Target, a bacterial metallopeptidase family protein: METIEFEKLAARAMRRLPRWFRERLDNVVVTVRPAPTRAQAARFGRGLLGLYEGVPLLDRGAFYSGAMPDKITLFKSNIEAGCADAGEVEAKVRHTLMHEIAHHFGMSDEELLEKGLY

Starting nanobody, numbered sequentially along the chain: EVQLLESGGGLVQPGGSLRLSCAASGFLLEISFMSWVRQAPGKGPEWVSGIIFFSGYTYYADSVKGRFTISRDNSKNTLYLQMNSLRAEDTAVYYCARHYISGGGAYIEYRGQGTLVTVSS

The two are predicted to dock like this:
Amino acid sequence: METIEFEKLAARAMRRLPRWFRERLDNVVVTVRPAPTRAQAARFGRGLLGLYEGVPLLDRGAFYSGAMPDKITLFKSNIEAGCADAGEVEAKVRHTLMHEIAHHFGMSDEELLEKGLY
Amino acid sequence: EVQLLESGGGLVQPGGSLRLSCAASGFLLEISFMSWVRQAPGKGPEWVSGIIFFSGYTYYADSVKGRFTISRDNSKNTLYLQMNSLRAEDTAVYYCARHYISGGGAYIEYRGQGTLVTVSS
């Protein structure tokens, strides 16, 4: 699908996250990339769906004099792979976001299953 | 087609106020990280303020904290900057910008043509 259509599905998935997850996005930007970089693929695998990162301190005077937001990158082509329709894409985006947030903030996959959030 | 259009600049006395607007089209602001960047004559660009549109979470350069307020209206696809207690050093062309965030930092993906703010007696 077109990138802007994917972004609309991602926004909908974010609005439909359970409250615990939405609250953890206050200082996090969600961004969309076609695929992982070569370095990301080498470190995390070519099939990487999402990645939570703290943005490193960047000494560029035009952009920031303090802390940057964290980010979650969604890897569009890997998420779309094997999806039959937009509903499956949205569900996979939602699952990817929940996984990245939970892992970063210390909720295990087991805890997610126990709470019915997985 | 992506477009960003700033407005609301003008001439104002020190201590005065202005409200800048940025109308966006051609992309979804709701998931964007947007900012105001200014450039004074003969100087490099300076980041002023940023907002995560989805959450409404805001960031400010130390030089403008307590004086400037960034805000958004998702229904109008519009970004705002309320500037209070203006000083001569706030004189600049003000740009709104969408950032692309990559592993090396935040980069300006799109920006508008800018709106001039002049603070002078």

All structures were predicted, and the binding outcomes were computed from them rather than measured.

## Mutant 1: F27W and Y57M

The predicted outcome of F27W with Y57M was no real change in binding, and the starting design remained the running best. In CDR1, tryptophan only grazed target I4, as phenylalanine had. In CDR2, methionine kept the tyrosine's packing against target D26 but lost that against N27, while binder Y59 gained contact with target A67. These small shifts may have offset each other.

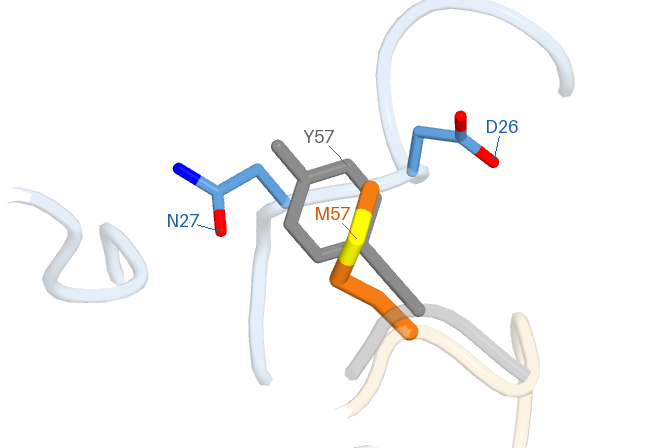
Y57M beside target D26 and N27, with the old side chain in gray, the new one in orange and target residues in blue. Dashes in these pictures mark polar contacts in a single prediction; some don't hold up in repeat predictions, and the text doesn't count them.

## Mutant 2: S55E and Y107V

The binder bearing S55E and Y107V was predicted to fall far short of the running best. Binder S55, in CDR2, had rested against target D26 and hydrogen-bonded to its backbone, whereas Y107, in CDR3, had no stable contact. The mutant could not be placed reliably on the target. A longer, negatively charged side chain beside an aspartate was a plausible cause, although the changes were not separated.

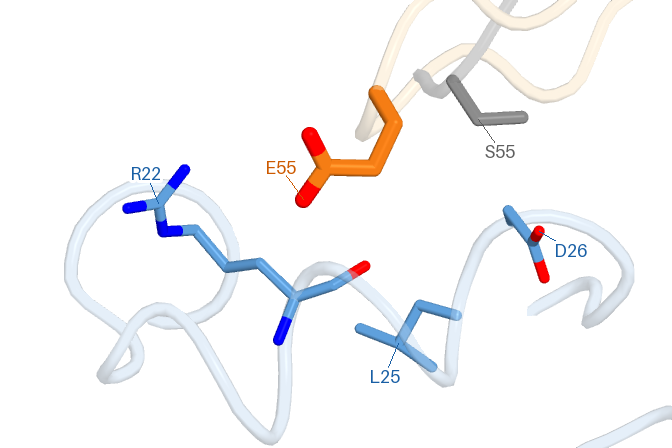
S55E with target R22, L25 and D26.

## Mutant 3: F54G and Y107V

Put simply, F54G with Y107V was predicted to make the binder hold the target less tightly. Binder F54, in CDR2, had lain against M14 and R15 on a target helix, and glycine has no side chain to replace that ring. The mutant's binding position was uncertain, so lost packing was only an inferred cause. Y107V, shared with the previous mutant, may also have contributed.

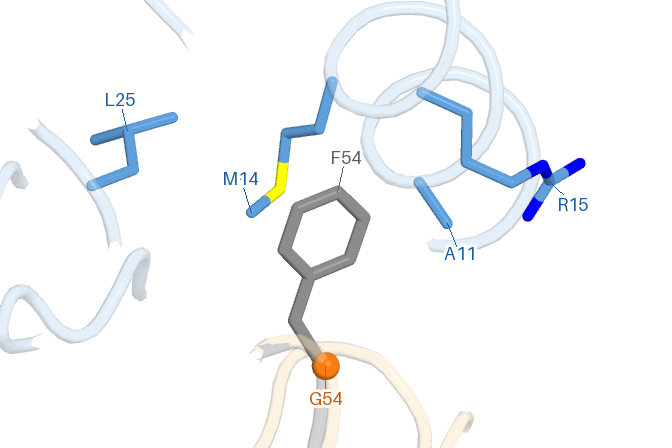
F54G with target A11, M14, R15 and L25.

## Mutant 4: G105E and A106I

G105E with A106I was computed to be binding-neutral, and neither CDR3 change was kept. Binder G105 had brushed target L58, and the glutamate found no lasting partner. Isoleucine at 106 packed against target M68 just as alanine had, so its extra hydrophobic bulk reached nothing new.

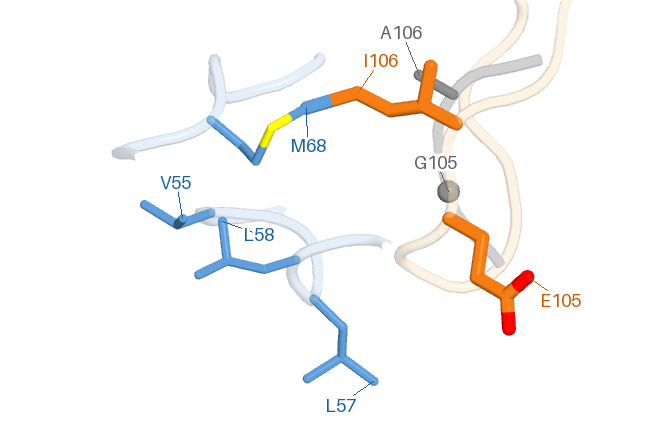
A106I and G105E with target V55, L57, L58 and M68.

## Mutant 5: F33K and F54Y

The predicted effect of F33K with F54Y on binding was strongly detrimental. Binder F33, in CDR1, had covered target V29 and P69, and binder F54 had met target M14 and R15. No dependable binding geometry emerged for the mutant. Placing a charged lysine against nonpolar valine and proline was probably costly, but the added hydroxyl at 54 could have shared the blame.

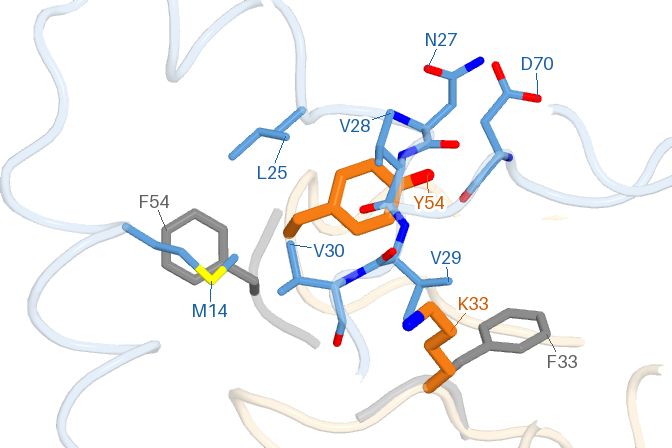
F54Y and F33K, laid onto the earlier design's pose, with target M14, L25, N27, V28, V29, V30 and D70.

## Mutant 6: Y57R and A106L

The outcome of Y57R with A106L was a gain in predicted binding, and this mutant became the running best. Arginine at 57 preserved the packing against target D26 and N27 and added a salt bridge to D26, which neither tyrosine nor methionine could form. Leucine at 106 stayed on target M68 and also reached F63, while binder F54 picked up target L25. Both charge pairing and wider hydrophobic contact may have helped.

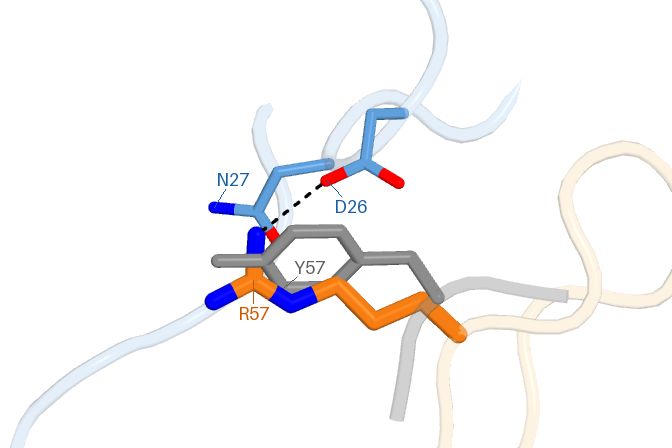
Y57R with target D26 and N27.

## Mutant 7: G26K and F54Y

The binder bearing G26K and F54Y underperformed the running best in predicted binding. Lysine at 26, in CDR1, skimmed target I4 much as glycine had. Tyrosine at 54 stayed against target M14 and L25 and hydrogen-bonded to the M14 backbone, but no longer packed against R15. The new bond apparently did not compensate, perhaps because a hydroxyl must shed water to enter a largely nonpolar site. A cost from G26K was not excluded.

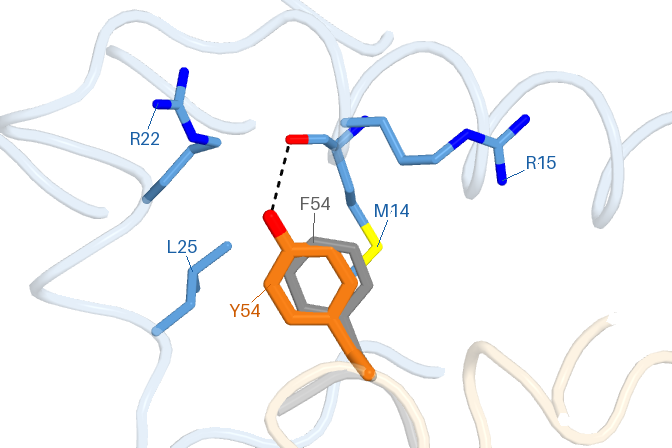
F54Y with target M14, R15, R22 and L25.

## Mutant 8: L28H and G105M

In short, L28H with G105M was expected to loosen the binder's grip. Binder L28, in CDR1, had lain along target E7 and K8, with a hydrogen bond from its backbone to E7. Histidine retained that bond and the K8 contact but lost the packing against E7. Methionine at 105 made only glancing contact with target D59, where glycine had no stable partner, so poorer fit at 28 seemed the likelier explanation.

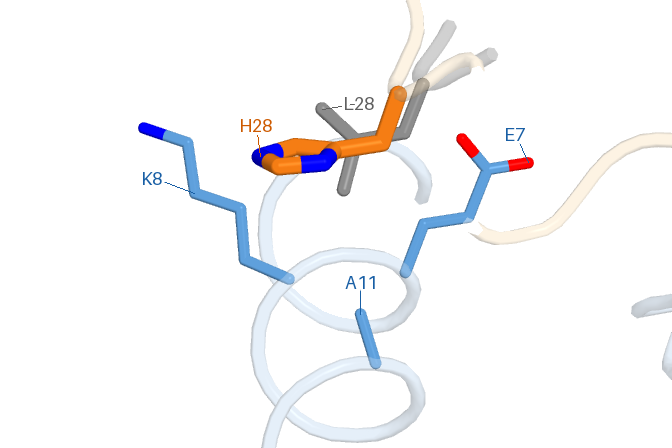
L28H with target E7, K8 and A11.

## Mutant 9: S55E and L106I

S55E with L106I was a large loss for predicted binding. Binder S55 had bonded to the backbone of target D26, and binder L106 had touched target F63 and M68, but the mutant's contacts could not be established. Isoleucine at 106 had been tolerated in mutant 4, whereas both mutants carrying S55E fared very poorly. This pointed to the glutamate, possibly through crowding or repulsion at target D26.

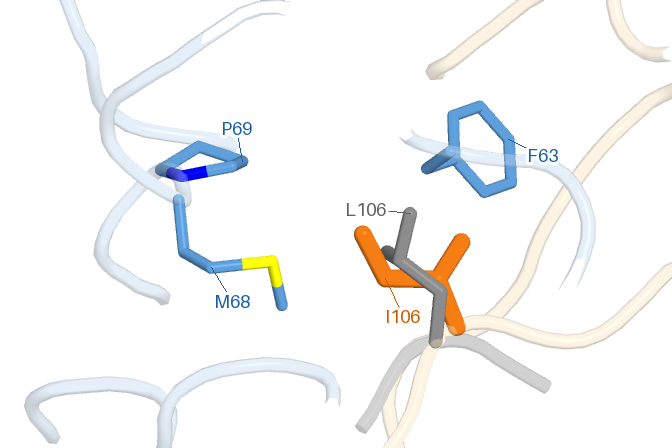
L106I with target F63, M68 and P69.

## Mutant 10: F54G and Y100D

The computed effect of F54G with Y100D on binding was detrimental. Glycine at 54 gave up the ring's contacts with target M14, R15 and L25. In CDR3, aspartate at 100 lost the tyrosine's by then marginal contact with target R33. Binder I52 gained packing against target V28, but evidently too little to compensate. As in mutant 3, the result was consistent with a need for the ring at 54.

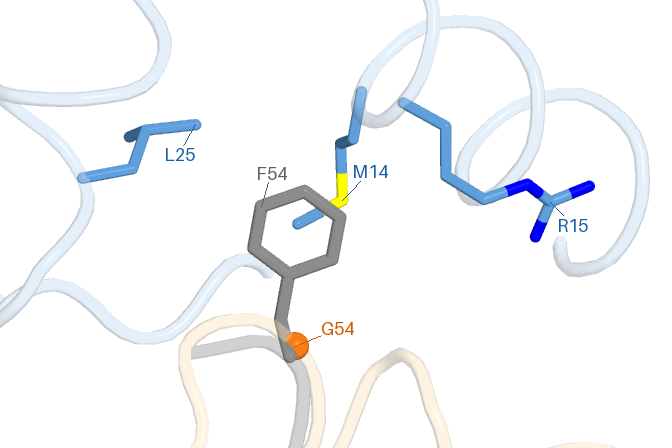
F54G with target M14, R15 and L25.

## Mutant 11: I31V and R98H

The predicted outcome of I31V with R98H was essentially unchanged binding, and the running best stood. Valine at 31, in CDR1, maintained the isoleucine's packing against target E7 and A11. Histidine at 98, in CDR3, lost the arginine's salt bridge to target E7 and formed nothing in its place. That bridge therefore seemed to contribute little, as can happen when water competes for both charges.

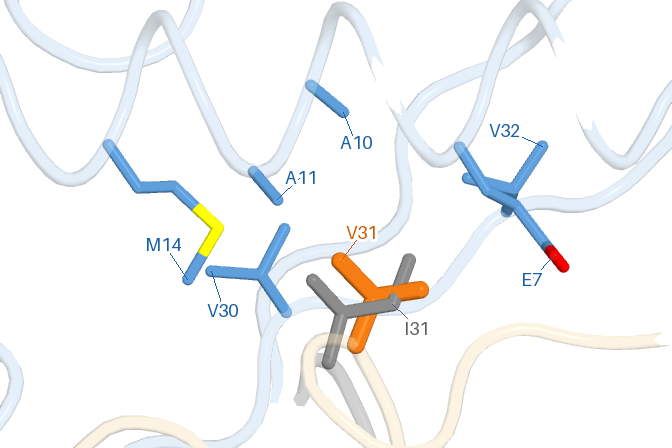
I31V with target E7, A10, A11, M14, V30 and V32.

## Mutant 12: L28N and I52T

The binder bearing L28N and I52T was predicted to underperform the running best by a wide margin. Binder L28 had packed along target E7 and K8, and I52, in CDR2, against target N27, V29 and P69. Both changes replaced a hydrophobic side chain with a polar one, which may have weakened both patches. The modelled complex was too uncertain to show which mattered more.

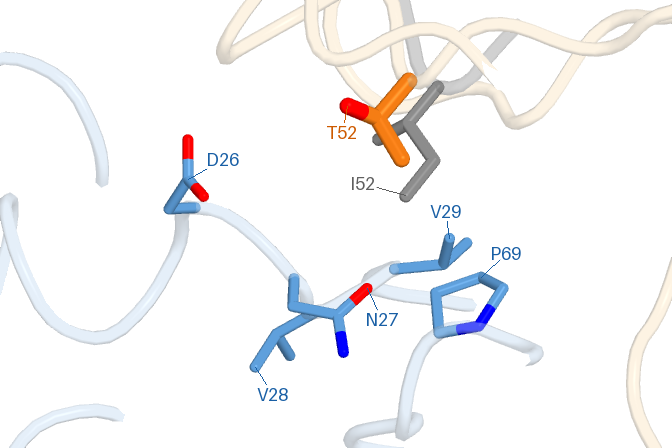
I52T with target D26, N27, V28, V29 and P69.

## Mutant 13: H99N and G105E

Put simply, H99N with G105E was predicted to make the binder stick more tightly, and both CDR3 changes entered the running best. Position 99 had no stable target contact immediately before or after the change. Glutamate at 105, unlike the glycine, lightly touched target R60 and M68, and binder I31 gained packing against target M14. Attraction to R60 or a shift in the loop was conceivable, but G105E had brought no gain in mutant 4, and the contacts did not clearly explain the result.

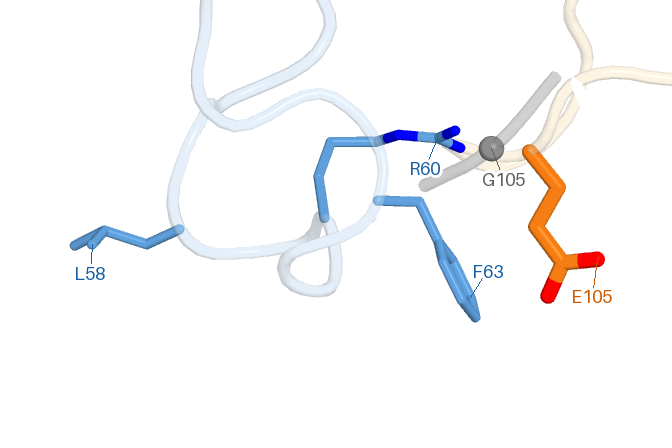
G105E with target L58, R60 and F63.

## Mutant 14: I52T and F54G

I52T with F54G was a large loss for computed binding. Binder I52 had sat against target N27, V29 and P69, and binder F54 against target M14 and R15. The mutant had no trustworthy placement on the target. Each change had already appeared in poorer mutants, and together they probably removed too much nonpolar surface from CDR2.

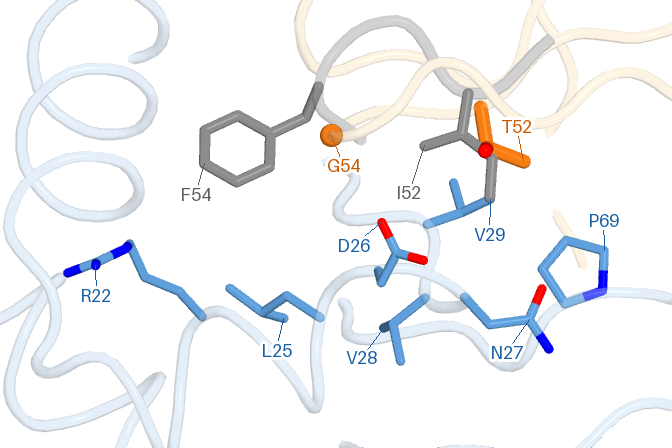
I52T and F54G with target R22, L25, D26, N27, V28, V29 and P69.

## Mutant 15: L28T and S102E

The predicted effect of L28T with S102E on binding was favorable, and both changes were carried forward. Threonine at 28 gave up packing against target K8 but kept the existing contacts with E7, and added hydrogen bonds to E7 and the backbone of target I4. In CDR3, glutamate at 102 turned the serine's faint contact with target K71 into a salt bridge. Each new side chain found a complementary polar partner, so either could have driven the gain.

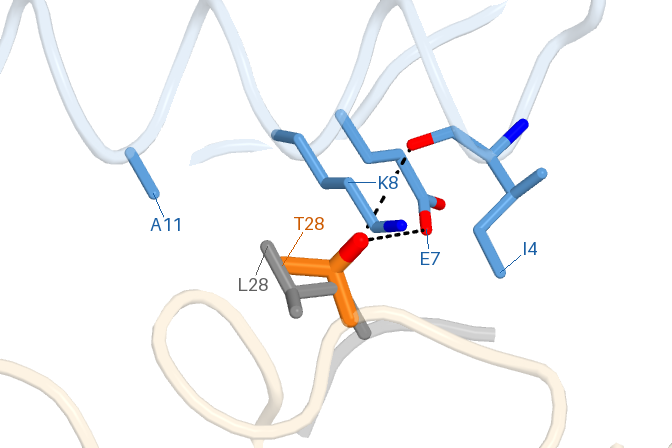
L28T with target I4, E7, K8 and A11.

## Mutant 16: E30R and F54I

The outcome of E30R with F54I was a large loss of predicted binding. Binder E30, in CDR1, had formed a salt bridge with target R15, and arginine instead put a positive charge beside it. Isoleucine at 54 held target M14 but lost R15 and L25. The hydrogen bonds from binder T28 to target I4 and E7 also disappeared, suggesting that repulsion and reduced packing unsettled the fit along the helix.

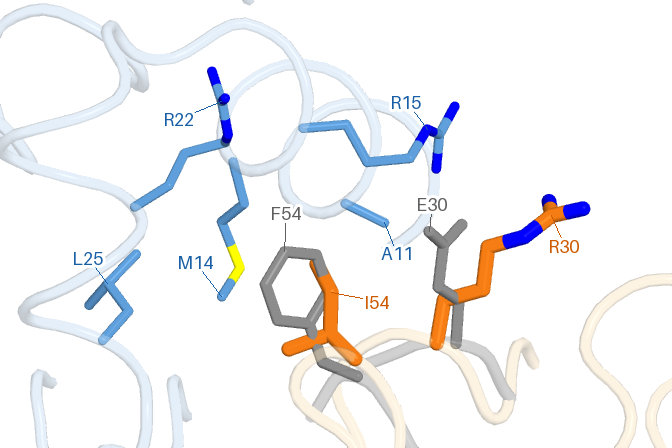
F54I and E30R with target A11, M14, R15, R22 and L25.

## Mutant 17: T28R and R57G

The binder bearing T28R and R57G fell far below the running best in predicted binding. The changes removed the threonine hydroxyl that had bonded to target I4 and E7 and the arginine that had paired with target D26. With no reliable arrangement for the mutant, new contacts could not be assigned. Loss of both polar attachments, perhaps with crowding at 28, was a reasonable inference.

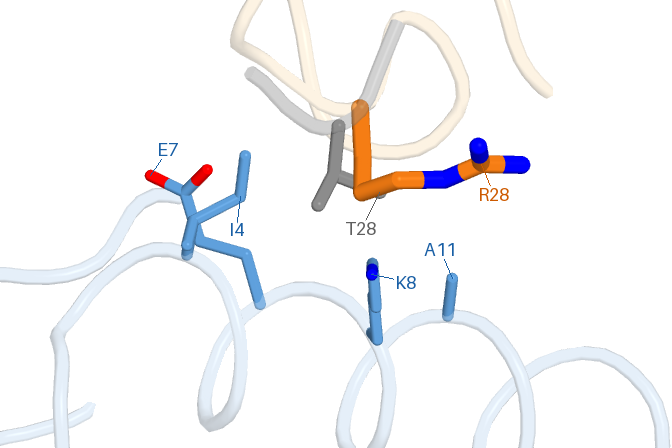
T28R with target I4, E7, K8 and A11.

## Overall design and target preferences

The best design was mutant 15, which carried L28T, Y57R, H99N, S102E, G105E and A106L. It was predicted to bind far better than the starting nanobody, and its interface was modelled with confidence.

Its sequence: EVQLLESGGGLVQPGGSLRLSCAASGFTLEISFMSWVRQAPGKGPEWVSGIIFFSGRTYYADSVKGRFTISRDNSKNTLYLQMNSLRAEDTAVYYCARNYIEGGELYIEYRGQGTLVTVSS

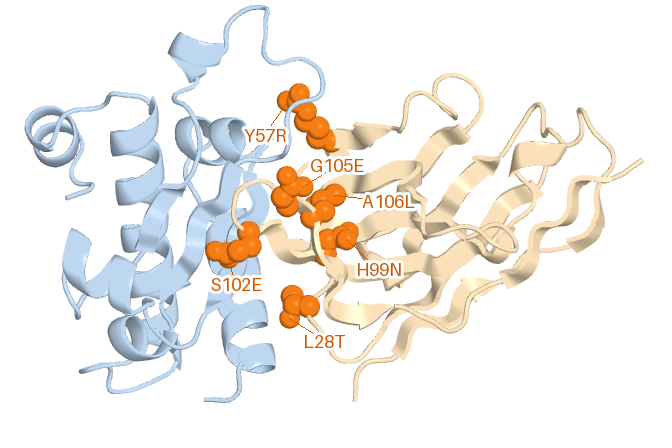
The whole final complex, with the target in pale blue, the binder in pale orange and side chains that differ from the start as orange spheres.

The predictions favored a hydrophobic center, with binder F33, I52 and I101 against target V29 and P69, binder L106 on target M68, and binder F54 against target M14, R15 and L25. At binder position 31, either isoleucine or valine appeared to suit the target helix.

Around this center, they favored complementary charges: binder E30 with target R15, binder R57 with target D26, and binder E102 with target K71. Small hydroxyl-bearing side chains suited positions near the target backbone, namely binder T28 at target I4 and binder S55 at target D26. The bridge from binder R98 to target E7 appeared dispensable, and the roles of binder N99 and E105 remained unclear.

Because changes came in pairs, single-position preferences remained inferences. Within that limit, the predictions favored keeping phenylalanine at binder position 54 and avoiding glutamate at 55, positive charge at 30 or 33, threonine at 52, glycine at 57, and histidine, asparagine or arginine at 28.